# Designing a minibinder for a bacterial MIP18 family-like protein

The binder covers a surface built largely from loops on a bacterial MIP18 family-like domain-containing protein. One loop presents a glutamate beside hydrophobic side chains and accessible backbone. Next to it lies a proline-rich stretch leading into the C-terminal tail.

Target sequence: MSGGSDARPEVTEAQVRQALRTVFDPELGISVIELGLIYGIDIRNGAVKITMTLTTPGCPIHDVMPGWVREAVMPIPGVERVEVDITFDPPWTPDRISLPPSR

Starting binder, 91 residues: PSGLTPGEVARMIRESKASVRRYIRVLQRLARMLRARPDDPELKREIKRIARFHGRNATDFLRRYGGLDPELRRLVAEFFRVHARLWRALQ

This is the structural model for those sequences.
Amino acid sequence: MSGGSDARPEVTEAQVRQALRTVFDPELGISVIELGLIYGIDIRNGAVKITMTLTTPGCPIHDVMPGWVREAVMPIPGVERVEVDITFDPPWTPDRISLPPSR
Amino acid sequence: PSGLTPGEVARMIRESKASVRRYIRVLQRLARMLRARPDDPELKREIKRIARFHGRNATDFLRRYGGLDPELRRLVAEFFRVHARLWRALQ
């Protein structure tokens, strides 16, 4: 095997989720991943589409978050463009919060 | 005057109350997680960080608007009862 230097890096959902752990809700101080704000990640070659919600519809403090999500995902090797779609169906509730176990 | 309009103040008060209600629900969720994993040091560390953040914000809302809105005062008091219970469980 020649080492695969010609292959385009495959973008995985795990890589996207790991990048998104650095993006925090400014009201709650919890990452978008741990809050359960990410409803879907669709990856097609270098195109990443993220479907997400916000804890408060129409709140200006949250208007910057889709941009932060895009900026966190764009540097992943193999990513060529990122789309972020906001939905409020279903509405977010705190039951979606998950913090991973230590082990 | 060139400061905030009465409508803008009313909106900020509504948003502050909504935030405090959400903090209460989030802390209650965190308390349930802690009860399920009471000896998880990373979980405790993260819950402490979040509770401090919410506590600072709730205090700030009370300072800014508590004199104007009795419901906000009651919500912040409820928040600190929940916060104190969680904090004792973290120690």

All structures here are predicted, and the binding outcomes are computed from them rather than measured. Each candidate makes two changes to the running best, initially the starting binder, and they carry forward only where stated.

## The target's E27–I30 loop and C-terminal stretch

Our calculations indicate that R37L with R49K strongly disfavors complex formation. Binder R37, in a loop, hydrogen-bonds to the backbone of target L99 and P100, and binder R49, in helix 2, to that of target G29. Leucine's side chain cannot donate such bonds and lysine has less reach, but the variant cannot be placed reliably enough to show what is lost.

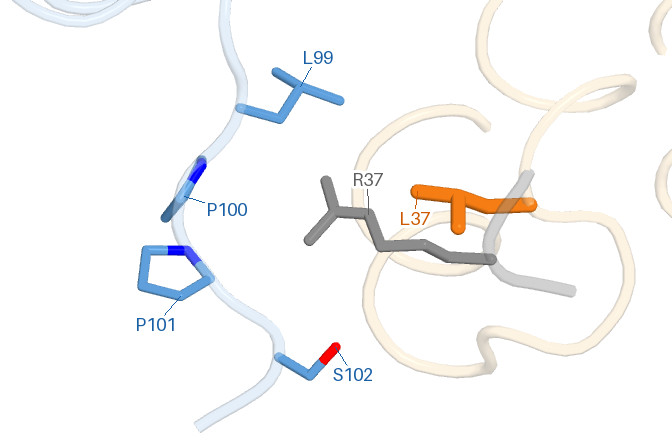
R37L beside target L99, P100, P101 and S102, with the old side chain gray, the new one orange and target residues blue. Here and below, any dashes link polar atoms that lie close in one sampled model; the discussion ignores those that don't recur across predictions.

S2P with H54A versus the running best: the predicted binding advantage goes to the running best. Binder position 2 has no lasting contact either way. In helix 2, alanine gives up histidine's packing and backbone hydrogen bond with target L28, a loss that new hydrogen bonds elsewhere apparently do not repay.

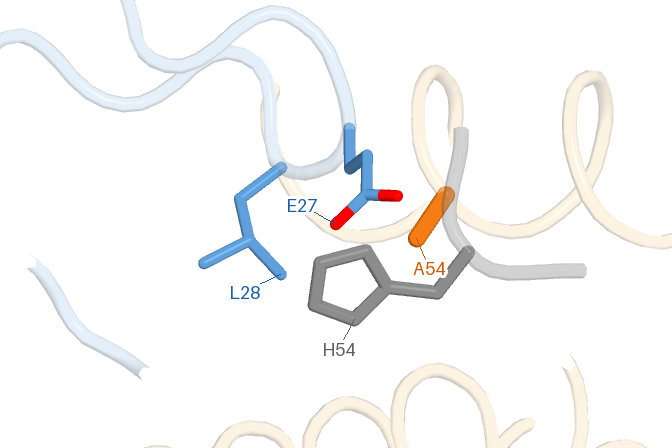
H54A beside target E27 and L28.

If S19A and F53R go ahead, the running best is expected to remain by far the better binder. Binder S19, in helix 1, hydrogen-bonds to target E27, while binder F53, in helix 2, lies across target E27–G29. The variant's placement is uncertain, and losing either the hydroxyl or the aromatic face could be responsible.

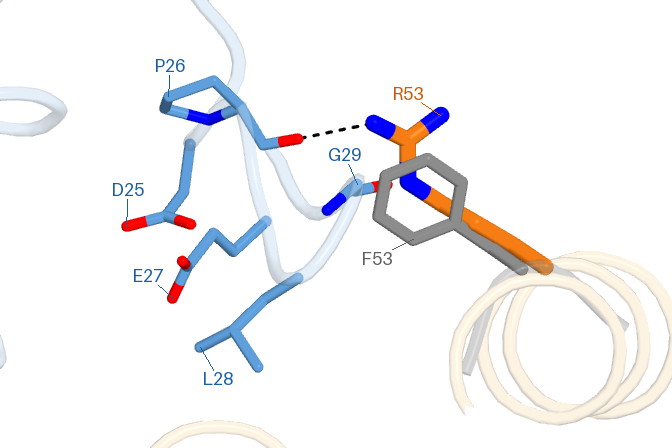
F53R against the target loop from D25 to G29.

For R25P with E42K, predicted binding is much lower. Binder R25 only grazes target P94, and binder E42 rests against target S102. No dependable complex emerges. Proline may distort helix 1, although the charge reversal in helix 2 could also contribute.

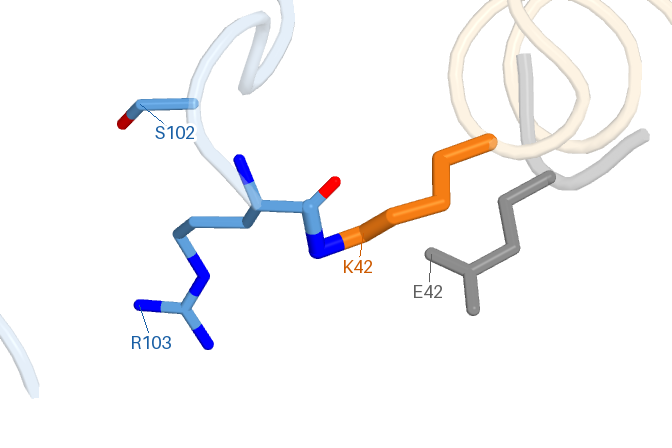
E42K near target S102 and R103.

Our calculations indicate that V26S with L43Q strongly disfavors the complex. Binder V26, in helix 1, nestles among target L28, P94 and I97, and binder L43, in helix 2, meets target L99. Making both hydrophobic contacts polar may explain why the variant finds no clear binding position.

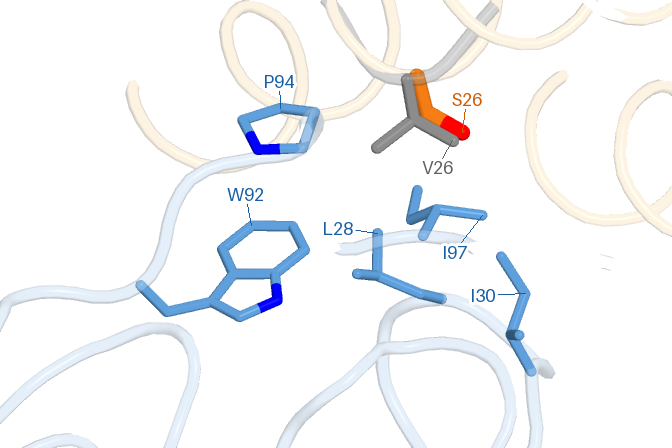
V26S overlaid on the earlier design's pose, among target L28, I30, W92, P94 and I97.

I50F with N57K versus the running best: a large predicted advantage to the running best. In binder helix 2, I50 sits against target I30 and N57 skims target E27. Phenylalanine may be too bulky here, but the modelled complex is too uncertain to tell.

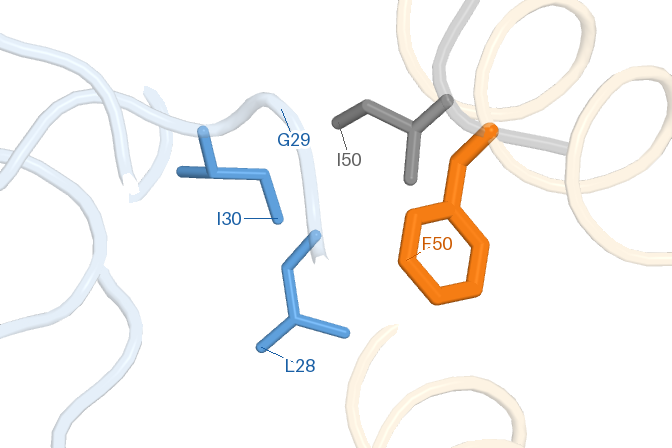
I50F beside target L28, G29 and I30.

## The rim of the interface

If E15L and D60R go ahead, the running best is predicted to be outperformed as a binder. Neither binder position, in helices 1 and 2 respectively, holds a steady target contact before or after, so contacts do not explain the gain. Removing two acids and adding an arginine might suit a site bearing acidic residues. Both changes carry forward.

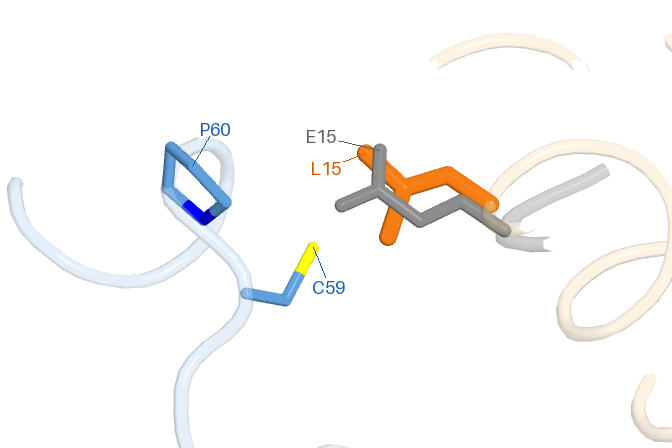
E15L shown with target C59 and P60.

For R25A with R49V, computed binding is lower. Binder R25 leans on target P94 in the new running best, whereas alanine hardly reaches it. Valine at binder position 49 loses the hydrogen bond to the target's G29 backbone. Either shortened side chain could account for the drop.

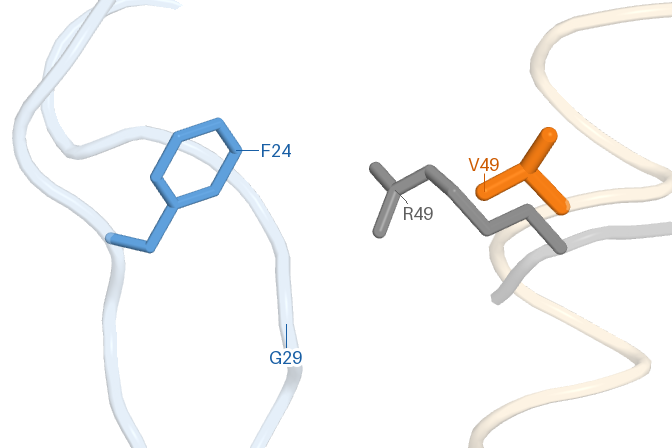
R49V near target F24 and G29.

Our calculations indicate that E42D with T59A strongly favors complex formation. In binder helix 2, the shorter D42 keeps the negative charge but lets go of target S102, and position 59 makes no lasting contact in either form. The contacts leave this gain unexplained. Both changes join the running best.

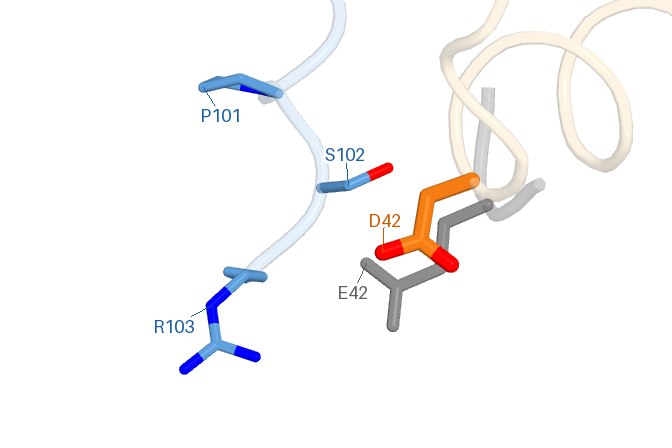
E42D shown with target P101, S102 and R103.

## The face of binder helix 1

R25T with R29H versus the running best: the modelled advantage lies with the running best. Binder T25 still meets target P94. Binder R29 hydrogen-bonds to the backbone of target P94, D95 and I97, while histidine only rests against P94. Binder R32 also loses its salt bridge to target D95, and binder M33 its contact with target S98, suggesting that the long arginine helps hold this stretch.

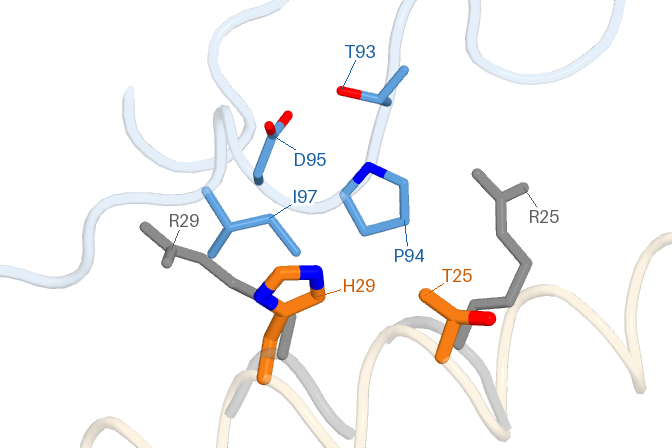
R29H and R25T beside target T93, P94, D95 and I97.

If V26W and R29L go ahead, the running best is expected to stay far ahead in binding. Tryptophan may overfill the space binder V26 occupies against target L28 and I97, and leucine cannot reproduce arginine's hydrogen bonds to the target backbone. The variant has no trustworthy placement.

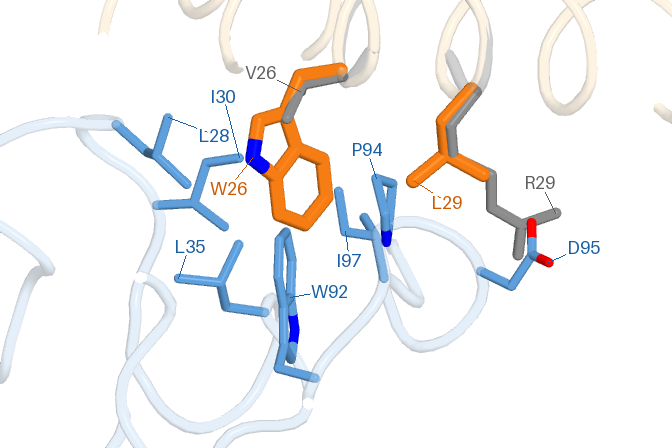
V26W and R29L overlaid on the earlier design's pose, near target L28, W92, P94, D95 and I97.

For R11T with R49L, predicted binding is much lower. Binder R11 lies against target P60, and binder R49 bonds to the target's G29 backbone. Neither replacement keeps a steady contact, so the reach of one or both arginines probably matters.

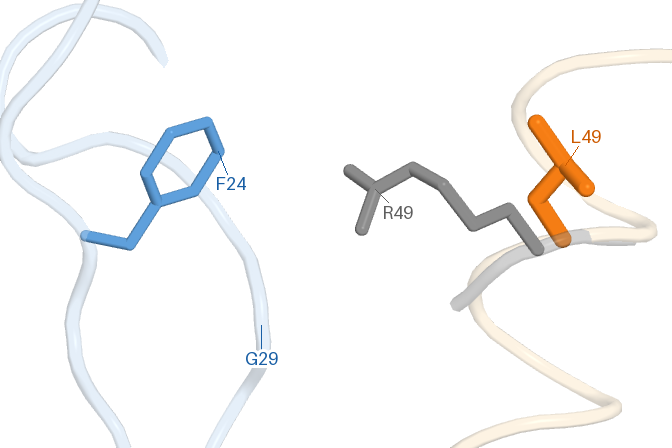
R49L near target F24 and G29.

Our calculations indicate that S19K with P41Q strongly disfavors association. Binder P41 has no regular target contact, while binder S19 bonds to target E27. Lysine would complement that glutamate's charge, yet no reliable complex results. It may be too long, or losing proline may alter the start of helix 2.

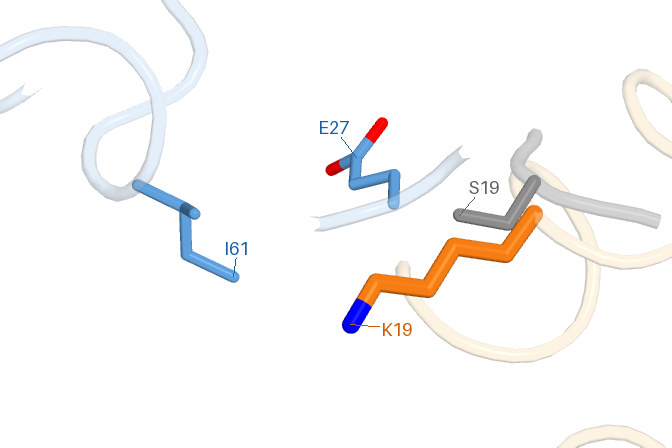
S19K beside target E27 and I61.

R11Y with V26W versus the running best: a wide computed advantage to the running best. The changes replace the binder side chains touching target P60 and target L28 and I97, respectively, and leave the binding position unresolved. This second setback with tryptophan is consistent with crowding, though neither candidate tests it alone.

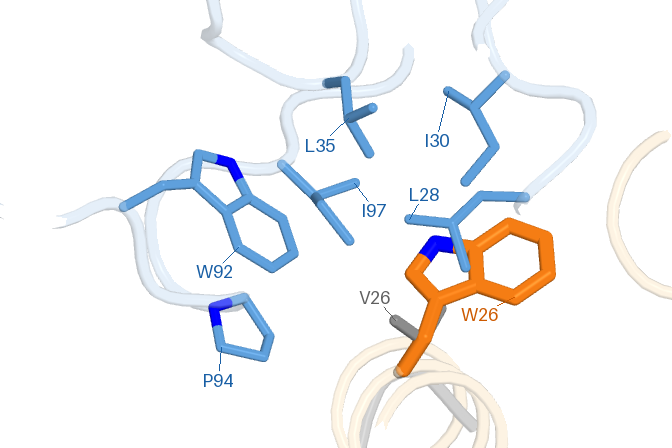
V26W overlaid on the earlier design's pose, among target L28, I30, L35, W92, P94 and I97.

## The target's tail and the edges of its E27–I30 loop

If R37Y and L43M go ahead, the running best is predicted to remain much the better binder. Binder Y37 loses arginine's hydrogen bond to the target's L99 backbone. Binder M43 merely brushes target L99–P101, where leucine sits firmly against L99. Together they probably loosen the hold on the tail.

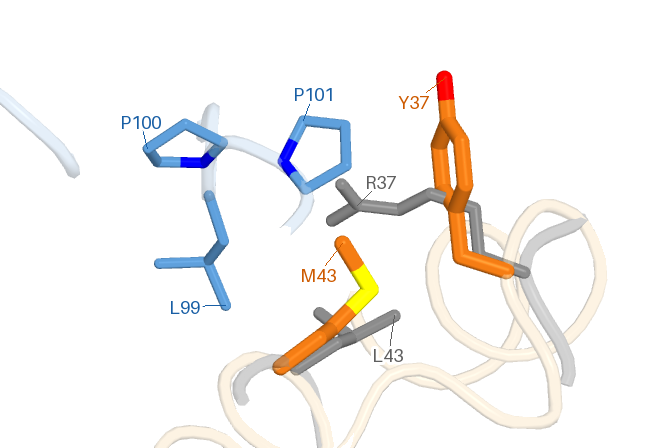
L43M and R37Y beside target L99, P100 and P101.

For D42I with R49L, modelled binding is far lower. Binder D42 has no steady contact to lose, but leucine at binder position 49 again removes the donor to target G29. The complex is poorly defined, and either change could contribute.

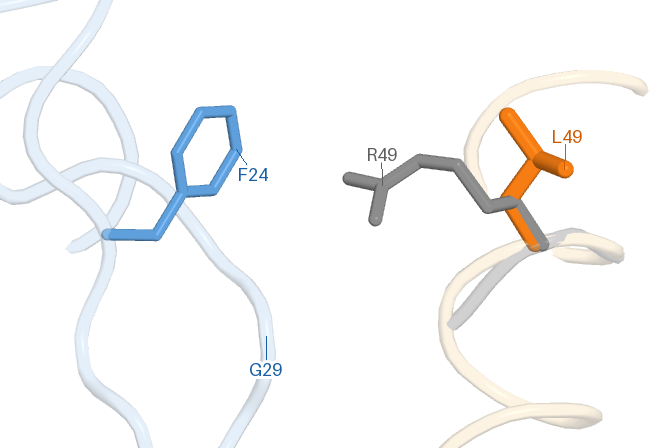
R49L overlaid on the earlier design's pose, near target F24 and G29.

Our calculations indicate that S19H with R25H disfavors complex formation. Binder H19 keeps the hydrogen bond to target E27, while binder H25 only grazes target P94. Binder R22 gains contacts with target T55 and W92 but loses its salt bridge to E27, perhaps displaced by the larger residue at position 19.

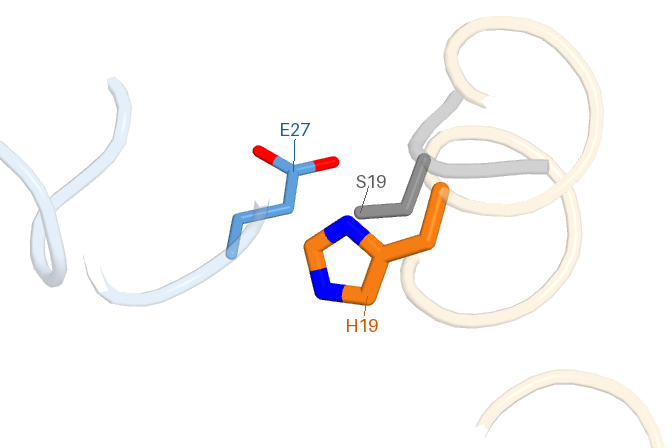
S19H beside target E27.

P41H with D42L versus the running best: predicted binding heavily favors the running best. Binder position 41 still has no lasting contact, and L42 lightly touches target P101–R103. These contacts explain little. Proline and aspartate both suit the start of a helix, so the cost may lie within the binder.

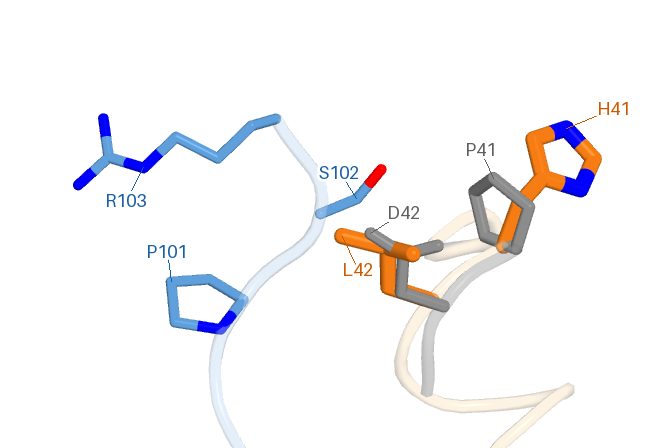
D42L and P41H near target P101, S102 and R103.

## The whole interface

The best design overall carries E15L, E42D, T59A and D60R. It is predicted to bind far better than the start, with a confidently modelled interface, although none of these residues steadily contacts the target.

Final sequence: PSGLTPGEVARMIRLSKASVRRYIRVLQRLARMLRARPDDPDLKREIKRIARFHGRNAARFLRRYGGLDPELRRLVAEFFRVHARLWRALQ

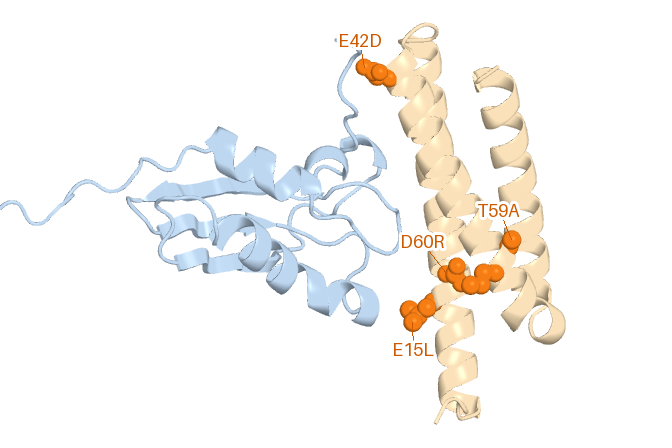
The final complex, with the target pale blue, the binder pale orange and side chains that differ from the start as orange spheres.

The predictions favor a binder that covers target L28–I30, I97 and L99 with fitted hydrophobic side chains: compact V26, aliphatic M33, L43 and I50, and aromatic Y23 and F53. Around these, they favor hydrogen bonds to the target backbone, from binder H54 to target L28 and from the long binder arginines R29, R37 and R49 to the target's P94–I97 stretch, L99 and G29, respectively. Target E27 pairs with the binder's small polar S19 and positive R22, and target D95 with binder R32.

Because changes come in pairs, each position's preference is an inference. The predictions argue against bulky replacements at binder positions 19, 26 and 50, polar residues at the hydrophobic contacts, proline within helix 1, and shortening the arginines that reach the target backbone. They favor keeping that contact face intact and adjusting its surroundings, with aspartate rather than a hydrophobic or positive residue at binder position 42.